# Reading a nanobody interface on a DUF5348 protein

The surface this nanobody covers is a patch of strands and neighbouring loops, where hydrophobic side chains lie beside exposed backbone and a few charged groups. It belongs to a DUF5348 domain-containing protein from *Effusibacillus lacus*.

Target sequence: MVNELRYRPSAKRWHAYRNGLYECPLHCGNLLAIQIGDGYFPCRLELDADWYVEIGETKLRLHPKTVYRAMLLF

Starting nanobody: EVQLVESGGGLVQPGGSLRLSCAASGRTSSIFFMAWFRQAPGQEREFVAGINRRGDFTLYADSVRGRFTNSRDNSKNTLYLQMNSLRAEDTAVYYCAAVGQGSTGWIQRSSFYDYWGQGTLVTVSS

Computed backbone of the complex, before any changes:
């Protein structure tokens, strides 16, 4: 079962949930496999001005109101 | 370097069960994801099941979901595939695969994986 990643504005940090239950906070440098369509692609969670995932040479900003699905690789 | 050795393949009747093992050795601390692939004659290798380093997530191909269970024993660096309710279409050579840090690409694609075992044959036939 993959995690649901949700942004928590009060914590200014993304948190991981499983089946709606809180599991852990996420930190810069955490490795994830983010779901895109029916596939999973490894990436690294980072924070500069905004939270983003680093996929190869590309930075994809995470939208705070979007719930992402991902596999934790740490 | 990492070495992977599969075992547990064999001949089984439809509806039967088999348990495959994949023993990892070498620089296994660099492995962050492991998977099973299979290849039937005339077909490309296809993703069967994958498991993360923590062992708390498994990803299954639709064709095996509910019948196969992927698990790992971190103390033995061993990956297991419990295959139940086997069907003739499950007949294939099953490969264990692993990948270290820094690899990129889709986890369900064989090109993502750096290390491969020799394969173990599973034949489902009456």
């Amino acid at each position: 079962m993959v995690n649901e990643l949700r942004y928590r504005p009060s914590a200014k940090r993304w948190h991981a949930y499983r089946n709606g239950l809180y599991e852990c906070p996420l930190h810069c440098g955490n490795l994830l496999a983010i779901q895109i369509g029916d596939g999973y692609f490894p990436c690294r969670l980072e924070l500069d001005a905004d939270w983003y995932v680093e996929i190869g040479e590309t930075k994809l900003r995470l939208h705070p109101k979007t719930v992402y699905r991902a596999m934790l690789l740490f | 370097e990492v070495q992977l050795v599969e075992s547990g393949g064999g001949l089984v009747q439809p509806g039967g069960s088999l348990r495959l093992s994949c023993a990892a050795s070498g620089r296994t601390s660099s492995i962050f994801f492991m998977a099973w692939f299979r290849q039937a004659p005339g077909q490309e290798r296809e993703f069967v099941a994958g498991i993360n380093r923590r062992g708390d997530f498994t990803l299954y191909a639709d064709s095996v979901r509910g019948r196969f269970t992927n698990s790992r024993d971190n103390s033995k660096n061993t990956l297991y595939l419990q295959m139940n309710s086997l069907r003739a279409e499950d007949t294939a050579v099953y490969y264990c695969a692993a990948v270290g840090q820094g690899s990129t690409g889709w986890i369900q694609r064989s090109s993502f994986y750096d290390y491969w075992g020799q394969g173990t044959l599973v034949t489902v036939s009456s």

Every structure and outcome here comes from computational prediction, not from an assay. Numbering runs sequentially along each chain rather than by an antibody scheme. Target residues are always identified as such, and all others belong to the binder.

At the start, CDR1 rests on target Met71 and Leu73. CDR2 reaches the target's N-terminus and its charged Arg18 and Glu23, while CDR3 lies along the target strand around Tyr40. Each mutant is compared with the parent, the best design so far.

## 1. F57M

What happens when a flexible methionine replaces Phe57 in CDR2? The substitution is predicted to boost binding. The ring lies against target Met1, Val2 and Met71, whereas methionine meets target Val2, Asn3 and Met71. Phe33 also gains contact with target Leu73. The flexible chain may settle more easily here, and this mutant becomes the parent.

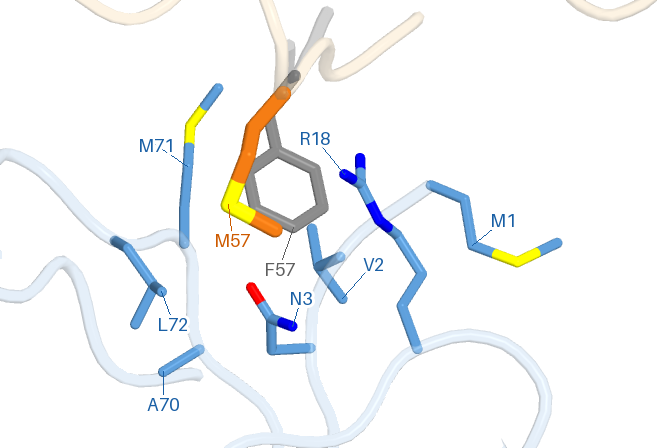
F57M, with the old side chain in gray, the new one in orange, and target residues including Val2, Asn3 and Met71 in blue. The close-ups each come from a single predicted structure, whose polar contacts are dashed; a bond that most other predictions lack is treated as absent in the text.

## 2. M57Y

How does tyrosine fare at the same position? It is expected to reduce affinity. Methionine's packing against target Val2, Asn3 and Met71 gives way to a complex that cannot be reliably modelled. Crowding is possible, but there are no contacts to confirm it. Met57 stays.

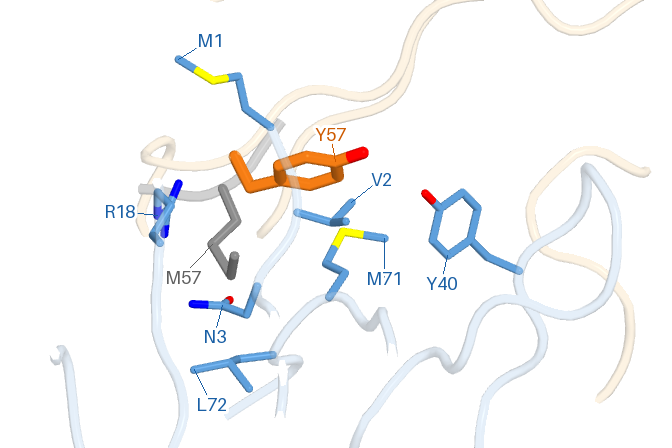
M57Y beside target Val2, Arg18, Tyr40 and Met71.

## 3. G105H

Does it matter if Gly105 in CDR3 becomes histidine? The change is predicted to be harmless, though no help. Glycine only grazes target Tyr40, Phe41 and Pro42, and histidine merely brushes the last two. The added side chain seems to find little to hold, so the parent is unchanged.

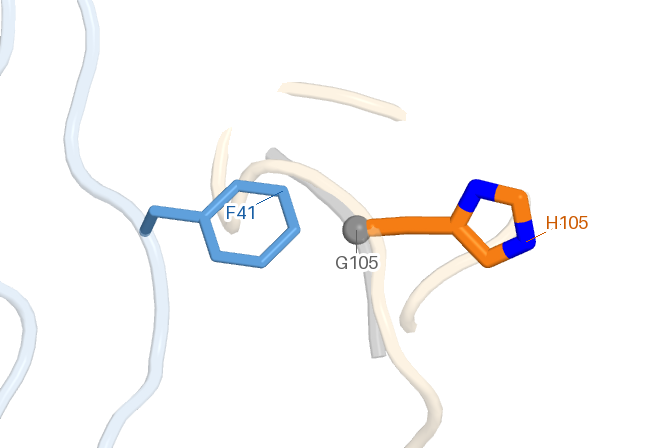
G105H near target Phe41.

## 4. M57F and R109E

What if Phe57 returns while Arg109 in CDR3 becomes glutamate? By the model, this mutant is far less likely to bind, and it is dropped. No dependable bound arrangement emerges to compare with methionine's packing. The mutant differs from the starting design only by R109E, which suggests that the charge reversal adds to the damage. Arg109 has no persistent target contact, however, so the reason is unclear.

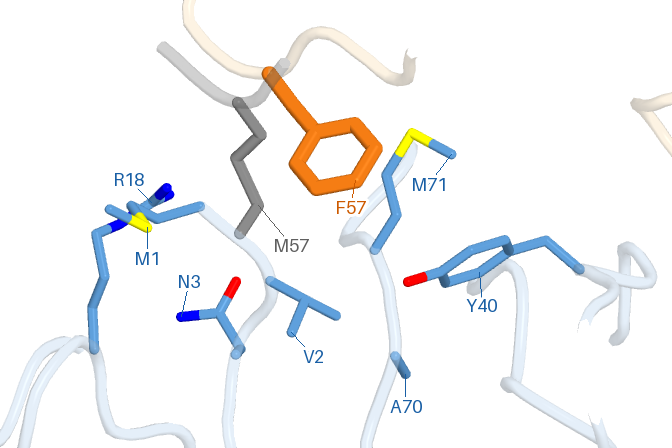
M57F among target Met1, Val2, Asn3 and Met71.

## 5. F32Y and F112L

What comes of changing Phe32 in CDR1 to tyrosine and Phe112 in CDR3 to leucine? Together they are expected to enhance affinity. Tyr32 keeps the old contact with target Leu73 and adds target Pro42, which Phe112 presses against but Leu112 only skims. CDR1 may be taking over that patch from CDR3. Neither substitution can be credited alone, and both pass into the new parent.

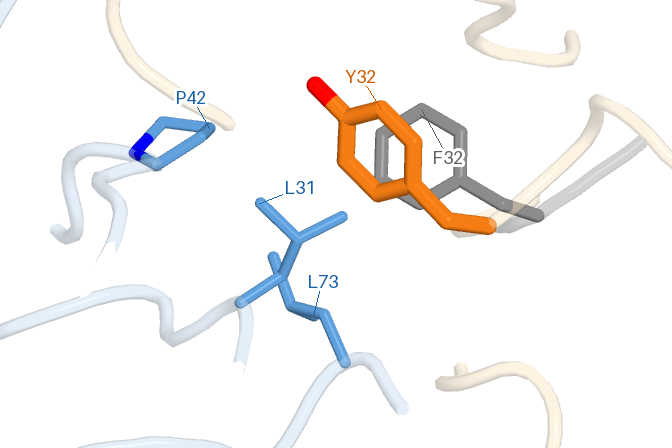
F32Y with target Leu31, Pro42 and Leu73.

## 6. Y32V and T58I

How does the binder respond to valine at 32 and isoleucine at 58 in CDR2? The pair is predicted to diminish binding and is not kept. Tyrosine covers target Pro42 and Leu73, but valine scarcely reaches the latter. Position 58 stays marginal, brushing target Met1 instead of Met71. Losing the ring plausibly outweighs the new contacts of Gln101 with target Leu31 and Ile107 with target Met71.

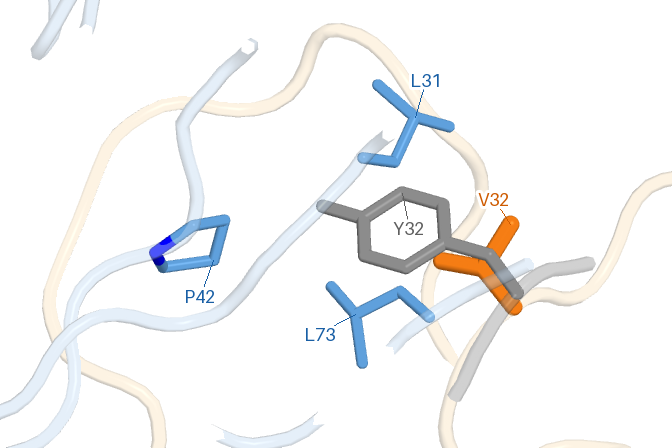
Y32V facing target Leu31, Pro42 and Leu73.

## 7. M57F

What does phenylalanine at 57 do in the current parent? Predicted binding is about the same. Methionine now touches target Asn3, Arg18, Met71 and Leu72, while the ring meets target Met1, Val2, Tyr40 and Met71. Arg54 also picks up target Leu72. The parent keeps Met57, but its earlier advantage appears to depend on the surrounding sequence.

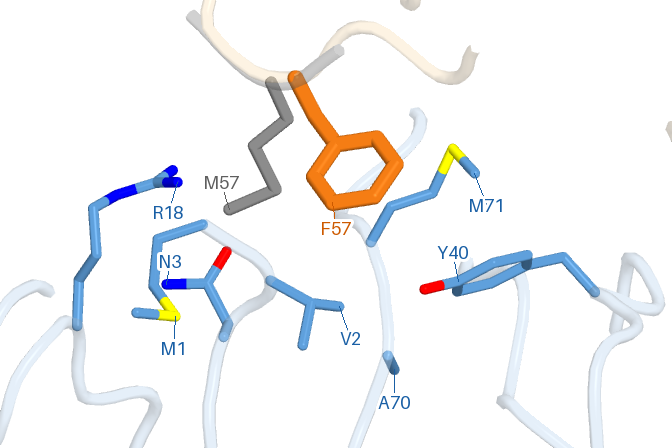
M57F alongside target Met1, Val2, Tyr40 and Met71.

## 8. M57T

And if position 57 holds a small, polar threonine? This is predicted to be helpful. Threonine retains target Met71, exchanges target Asn3 and Leu72 for Val2, and hydrogen-bonds to target Arg18, which methionine only leans on. Asn52 also gains packing with target Met71. A methyl group paired with a hydroxyl probably suits this partly oily, partly charged spot. Thr57 is carried forward.

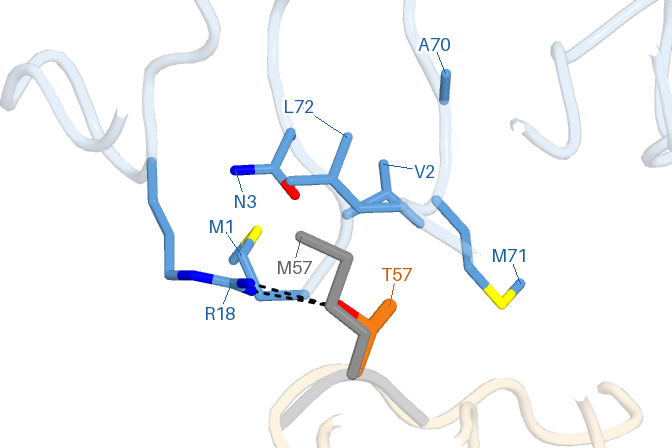
M57T near target Val2, Arg18 and Met71.

## 9. N52L

Can leucine stand in for the similarly sized Asn52 in CDR2? The substitution is expected to reduce affinity sharply. Asparagine rests on target Met71 and hydrogen-bonds to the backbone of target Leu72. Leucine's side chain cannot form that bond, a likely cause, although the mutant yields no trustworthy complex to inspect. Asn52 remains.

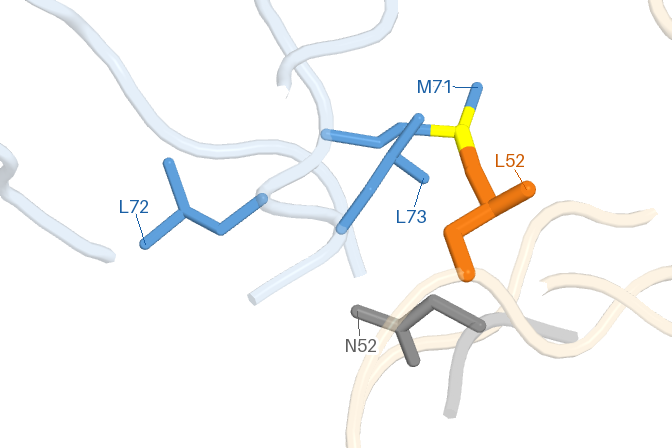
N52L beside target Met71, Leu72 and Leu73.

## 10. Y32W and I107Y

What follows from larger side chains, tryptophan at 32 and tyrosine at 107 in CDR3? The combination is predicted to be very harmful, and the parent stands. Trp32 trades target Leu31 for Ala33 and Met71. Tyr107 still touches target Tyr40, but loses isoleucine's backbone hydrogen bond to it and the packing on target Ala33 and Pro42. Neighbouring Trp106 and Gln108 lose contacts too, so bulk at either site may be displacing CDR3.

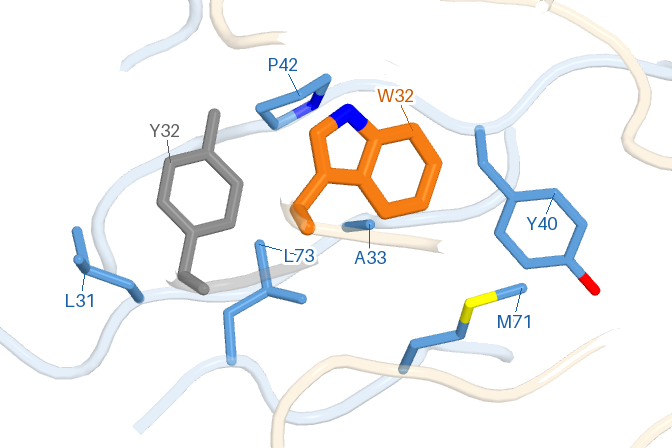
Y32W among target Leu31, Ala33, Pro42, Met71 and Leu73.

## 11. N52F

How does an aromatic ring do at position 52? By the model, the mutant is much less likely to bind, so it is set aside. Again, the binder cannot be placed with confidence. Both leucine and phenylalanine remove the amide that bonds to the backbone of target Leu72, suggesting that hydrophobic surface is no replacement for it.

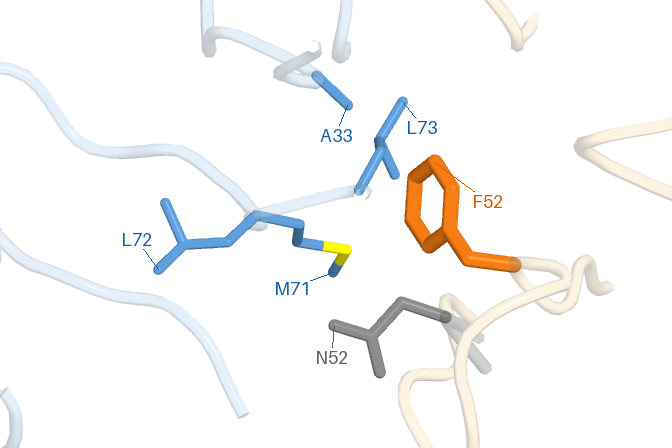
N52F with target Ala33, Met71, Leu72 and Leu73.

## 12. R54G and G105A

What if Arg54 in CDR2 becomes glycine while Gly105 becomes alanine? These substitutions are predicted to diminish binding, and neither is retained. Glycine gives up the salt bridge to target Glu23 and the packing on target Leu72. Position 105 still only skims target Phe41 and Pro42. The missing arginine is the likelier cause, despite added packing by Thr104 and Leu112.

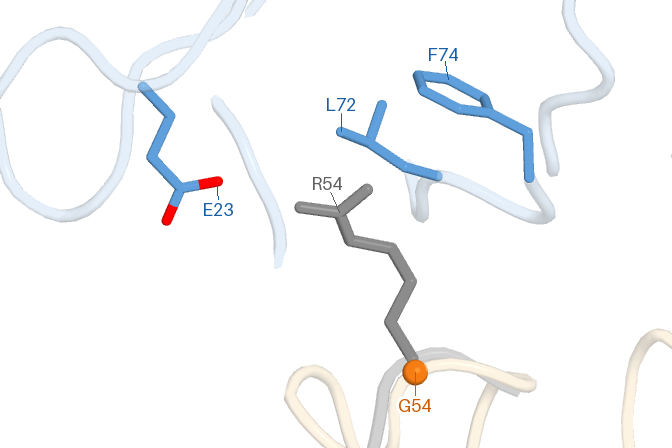
R54G near target Glu23, Leu72 and Phe74.

## 13. T104E and W106V

How does CDR3 take to glutamate at 104 and valine at 106? The pair is predicted to boost binding and joins the parent. Thr104 hardly meets target Phe41 and Gly56, whereas Glu104 sits against that glycine, though near the like charge of target Glu57. Valine keeps tryptophan's contacts with target Gly39 and Phe41 but loses target Ile36 and Tyr40. Leu112 gains packing while Asn52 and Ile107 lose some. These mixed changes do not readily explain the gain.

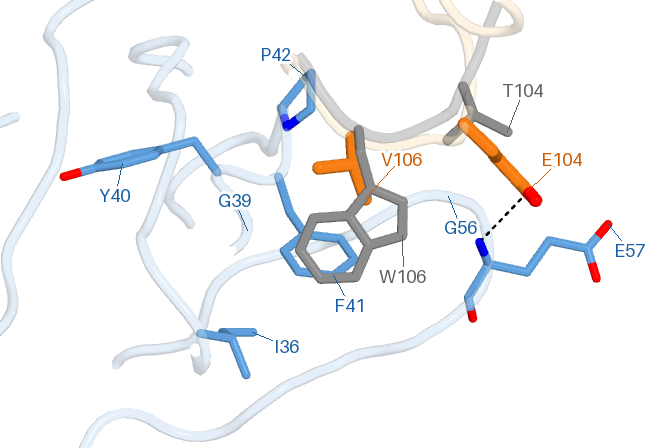
W106V and T104E with target Gly39, Tyr40, Phe41, Gly56 and Glu57.

## 14. T57F

How does phenylalanine compare with threonine at 57? It is expected to reduce affinity. The ring keeps target Val2 and Met71 and adds target Met1 and Tyr40, but sacrifices the hydrogen bond to target Arg18. Leu59 also slips off target Met71. The polar bond seems worth more than broader coverage, and Thr57 stays.

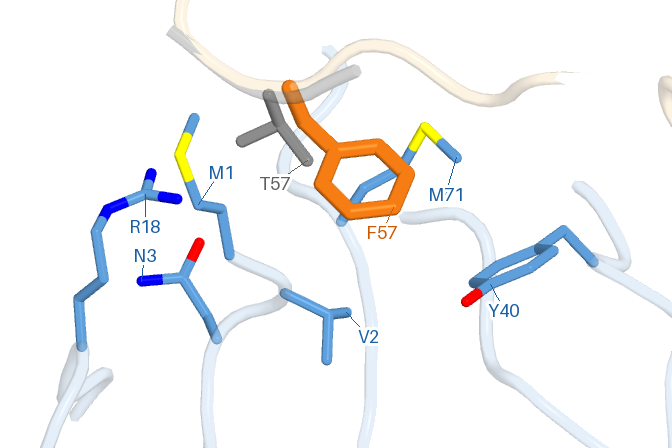
T57F beside target Val2, Arg18, Tyr40 and Met71.

## 15. F33M and D56Q

What is the effect of methionine at 33 in CDR1 with glutamine at 56 in CDR2? The two are predicted to diminish binding greatly and are discarded. Met33 touches target Met71 just as phenylalanine does. Gln56 preserves the backbone hydrogen bond to target Arg18 but loses aspartate's salt bridge and packing there. The lost charge is the main suspect, though other contacts shift and F33M may contribute.

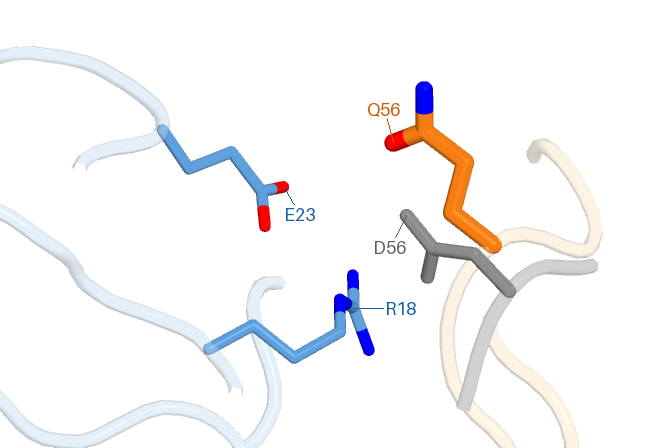
D56Q facing target Arg18 and Glu23.

## 16. Y32E

Can glutamate take the place of Tyr32? It is predicted to be strongly harmful, so tyrosine is kept. Of target Leu31, Pro42 and Leu73, only the first stays in contact. Farther off, Asp56 loses its bonds to target Arg18, and Arg54 leaves target Leu72. A charge probably suits this hydrophobic patch poorly, and the disturbance appears to spread into CDR2.

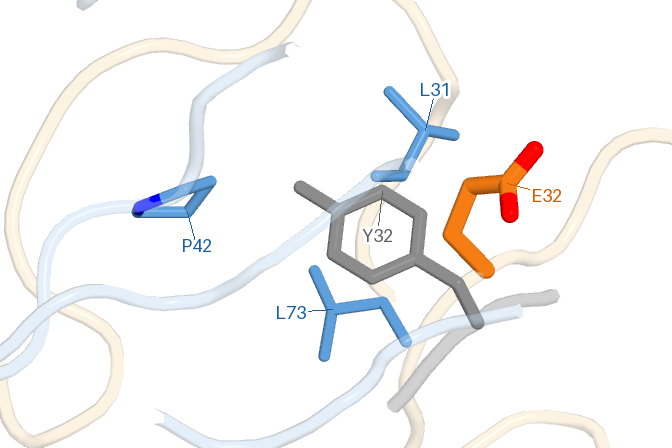
Y32E against target Leu31, Pro42 and Leu73.

## 17. R54N and L59M

What happens when CDR2 receives asparagine at 54 and methionine at 59? The model makes this mutant far less likely to bind, leaving the parent in place. Met59 preserves leucine's contacts with target Tyr40 and Met71. Asn54 loses target Glu23 and Leu72 and only grazes target Phe74, while Asp56 loses its backbone bond to target Arg18. Removing arginine again looks costly, though it is never tested alone.

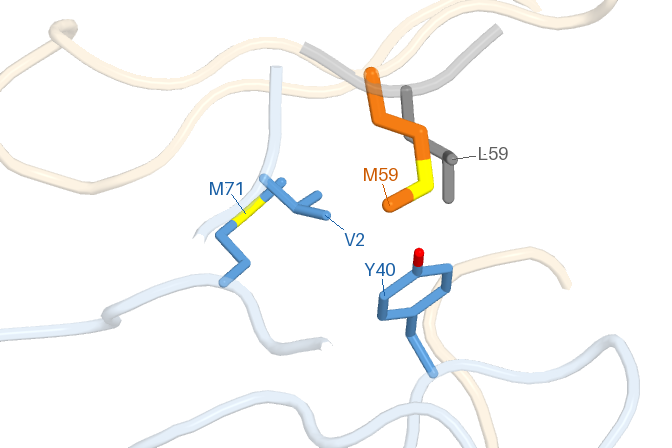
L59M near target Val2, Tyr40 and Met71.

## 18. Q108R

What does a longer, positive arginine do in place of Gln108 in CDR3? Affinity is expected to fall. Glutamine lies on target Gly39 and hydrogen-bonds to the backbone of target Asp38 and Tyr40, whereas arginine finds no lasting contact. The amide's length and geometry probably match this backbone, and Gln108 is retained.

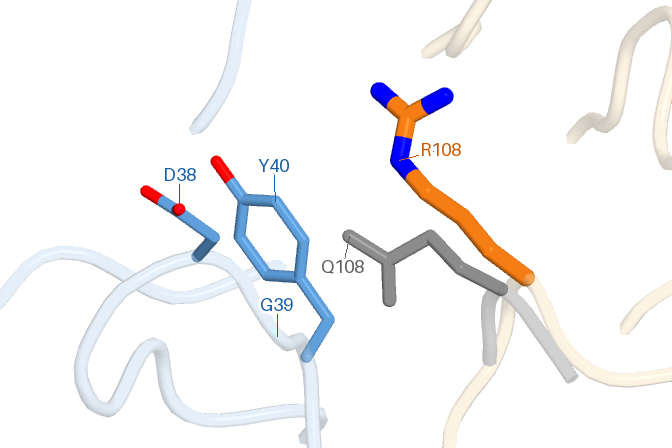
Q108R along target Asp38, Gly39 and Tyr40.

## 19. D56M and G105R

How do methionine at 56 and arginine at 105 fare together? They are predicted to be very harmful and are not adopted. Met56 keeps the packing and backbone bond with target Arg18, but not the salt bridge. Arg105, like glycine, only brushes target Tyr40, Phe41 and Pro42, while Tyr32 and Arg54 lose packing. As with D56Q, the evidence points toward the missing negative charge without isolating it.

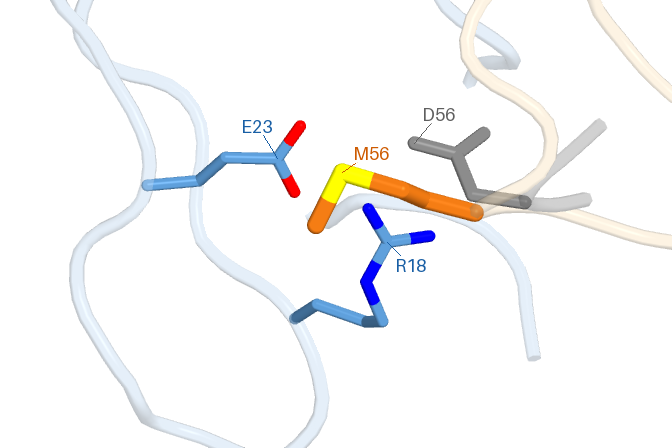
D56M beside target Arg18 and Glu23.

## The resulting design

The best design is mutant 13, which carries F32Y, F57T, T104E, W106V and F112L. By the model, it is far more likely to bind than the starting nanobody, and its interface is confidently predicted.

Final sequence: EVQLVESGGGLVQPGGSLRLSCAASGRTSSIYFMAWFRQAPGQEREFVAGINRRGDTTLYADSVRGRFTNSRDNSKNTLYLQMNSLRAEDTAVYYCAAVGQGSEGVIQRSSLYDYWGQGTLVTVSS

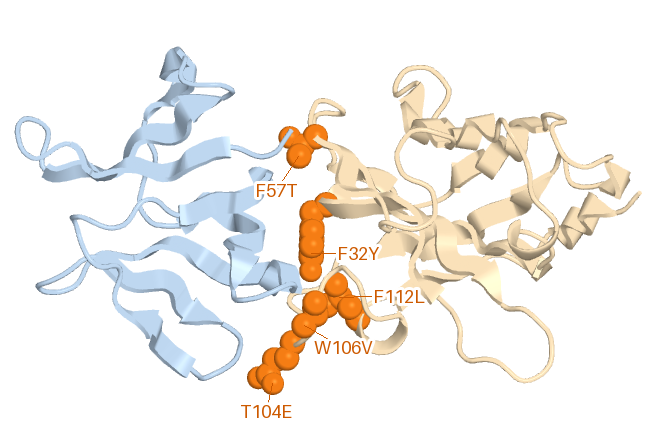
The whole final complex, with the target in pale blue, the binder in pale orange, and side chains that differ from the start as orange spheres.

## What this target wants

In CDR1, the predictions favor a tyrosine-sized aromatic ring at 32, covering target Leu31, Pro42 and Leu73. In CDR2, they favor specific polar partners: Asn52 for the backbone of target Leu72, and Thr57 for target Arg18. Paired substitutions also support keeping Asp56 opposite target Arg18 and Arg54 opposite target Glu23. Hydrophobic Phe33 and Leu59 rest on target Met71.

In CDR3, the favored arrangement has Ile107 and Gln108 hydrogen-bonded to the backbone around target Tyr40. Smaller hydrophobic residues are accepted at 106 and 112, alongside Glu104 and Tyr32 respectively, while enlarging 105 shows no benefit.

The predictions argue against a small or acidic residue at 32, hydrophobic replacements at 52, rings in place of Thr57, and arginine at 108. They also caution against removing the charge at 54 or 56, reversing it at 109, or enlarging 32 and 107 together.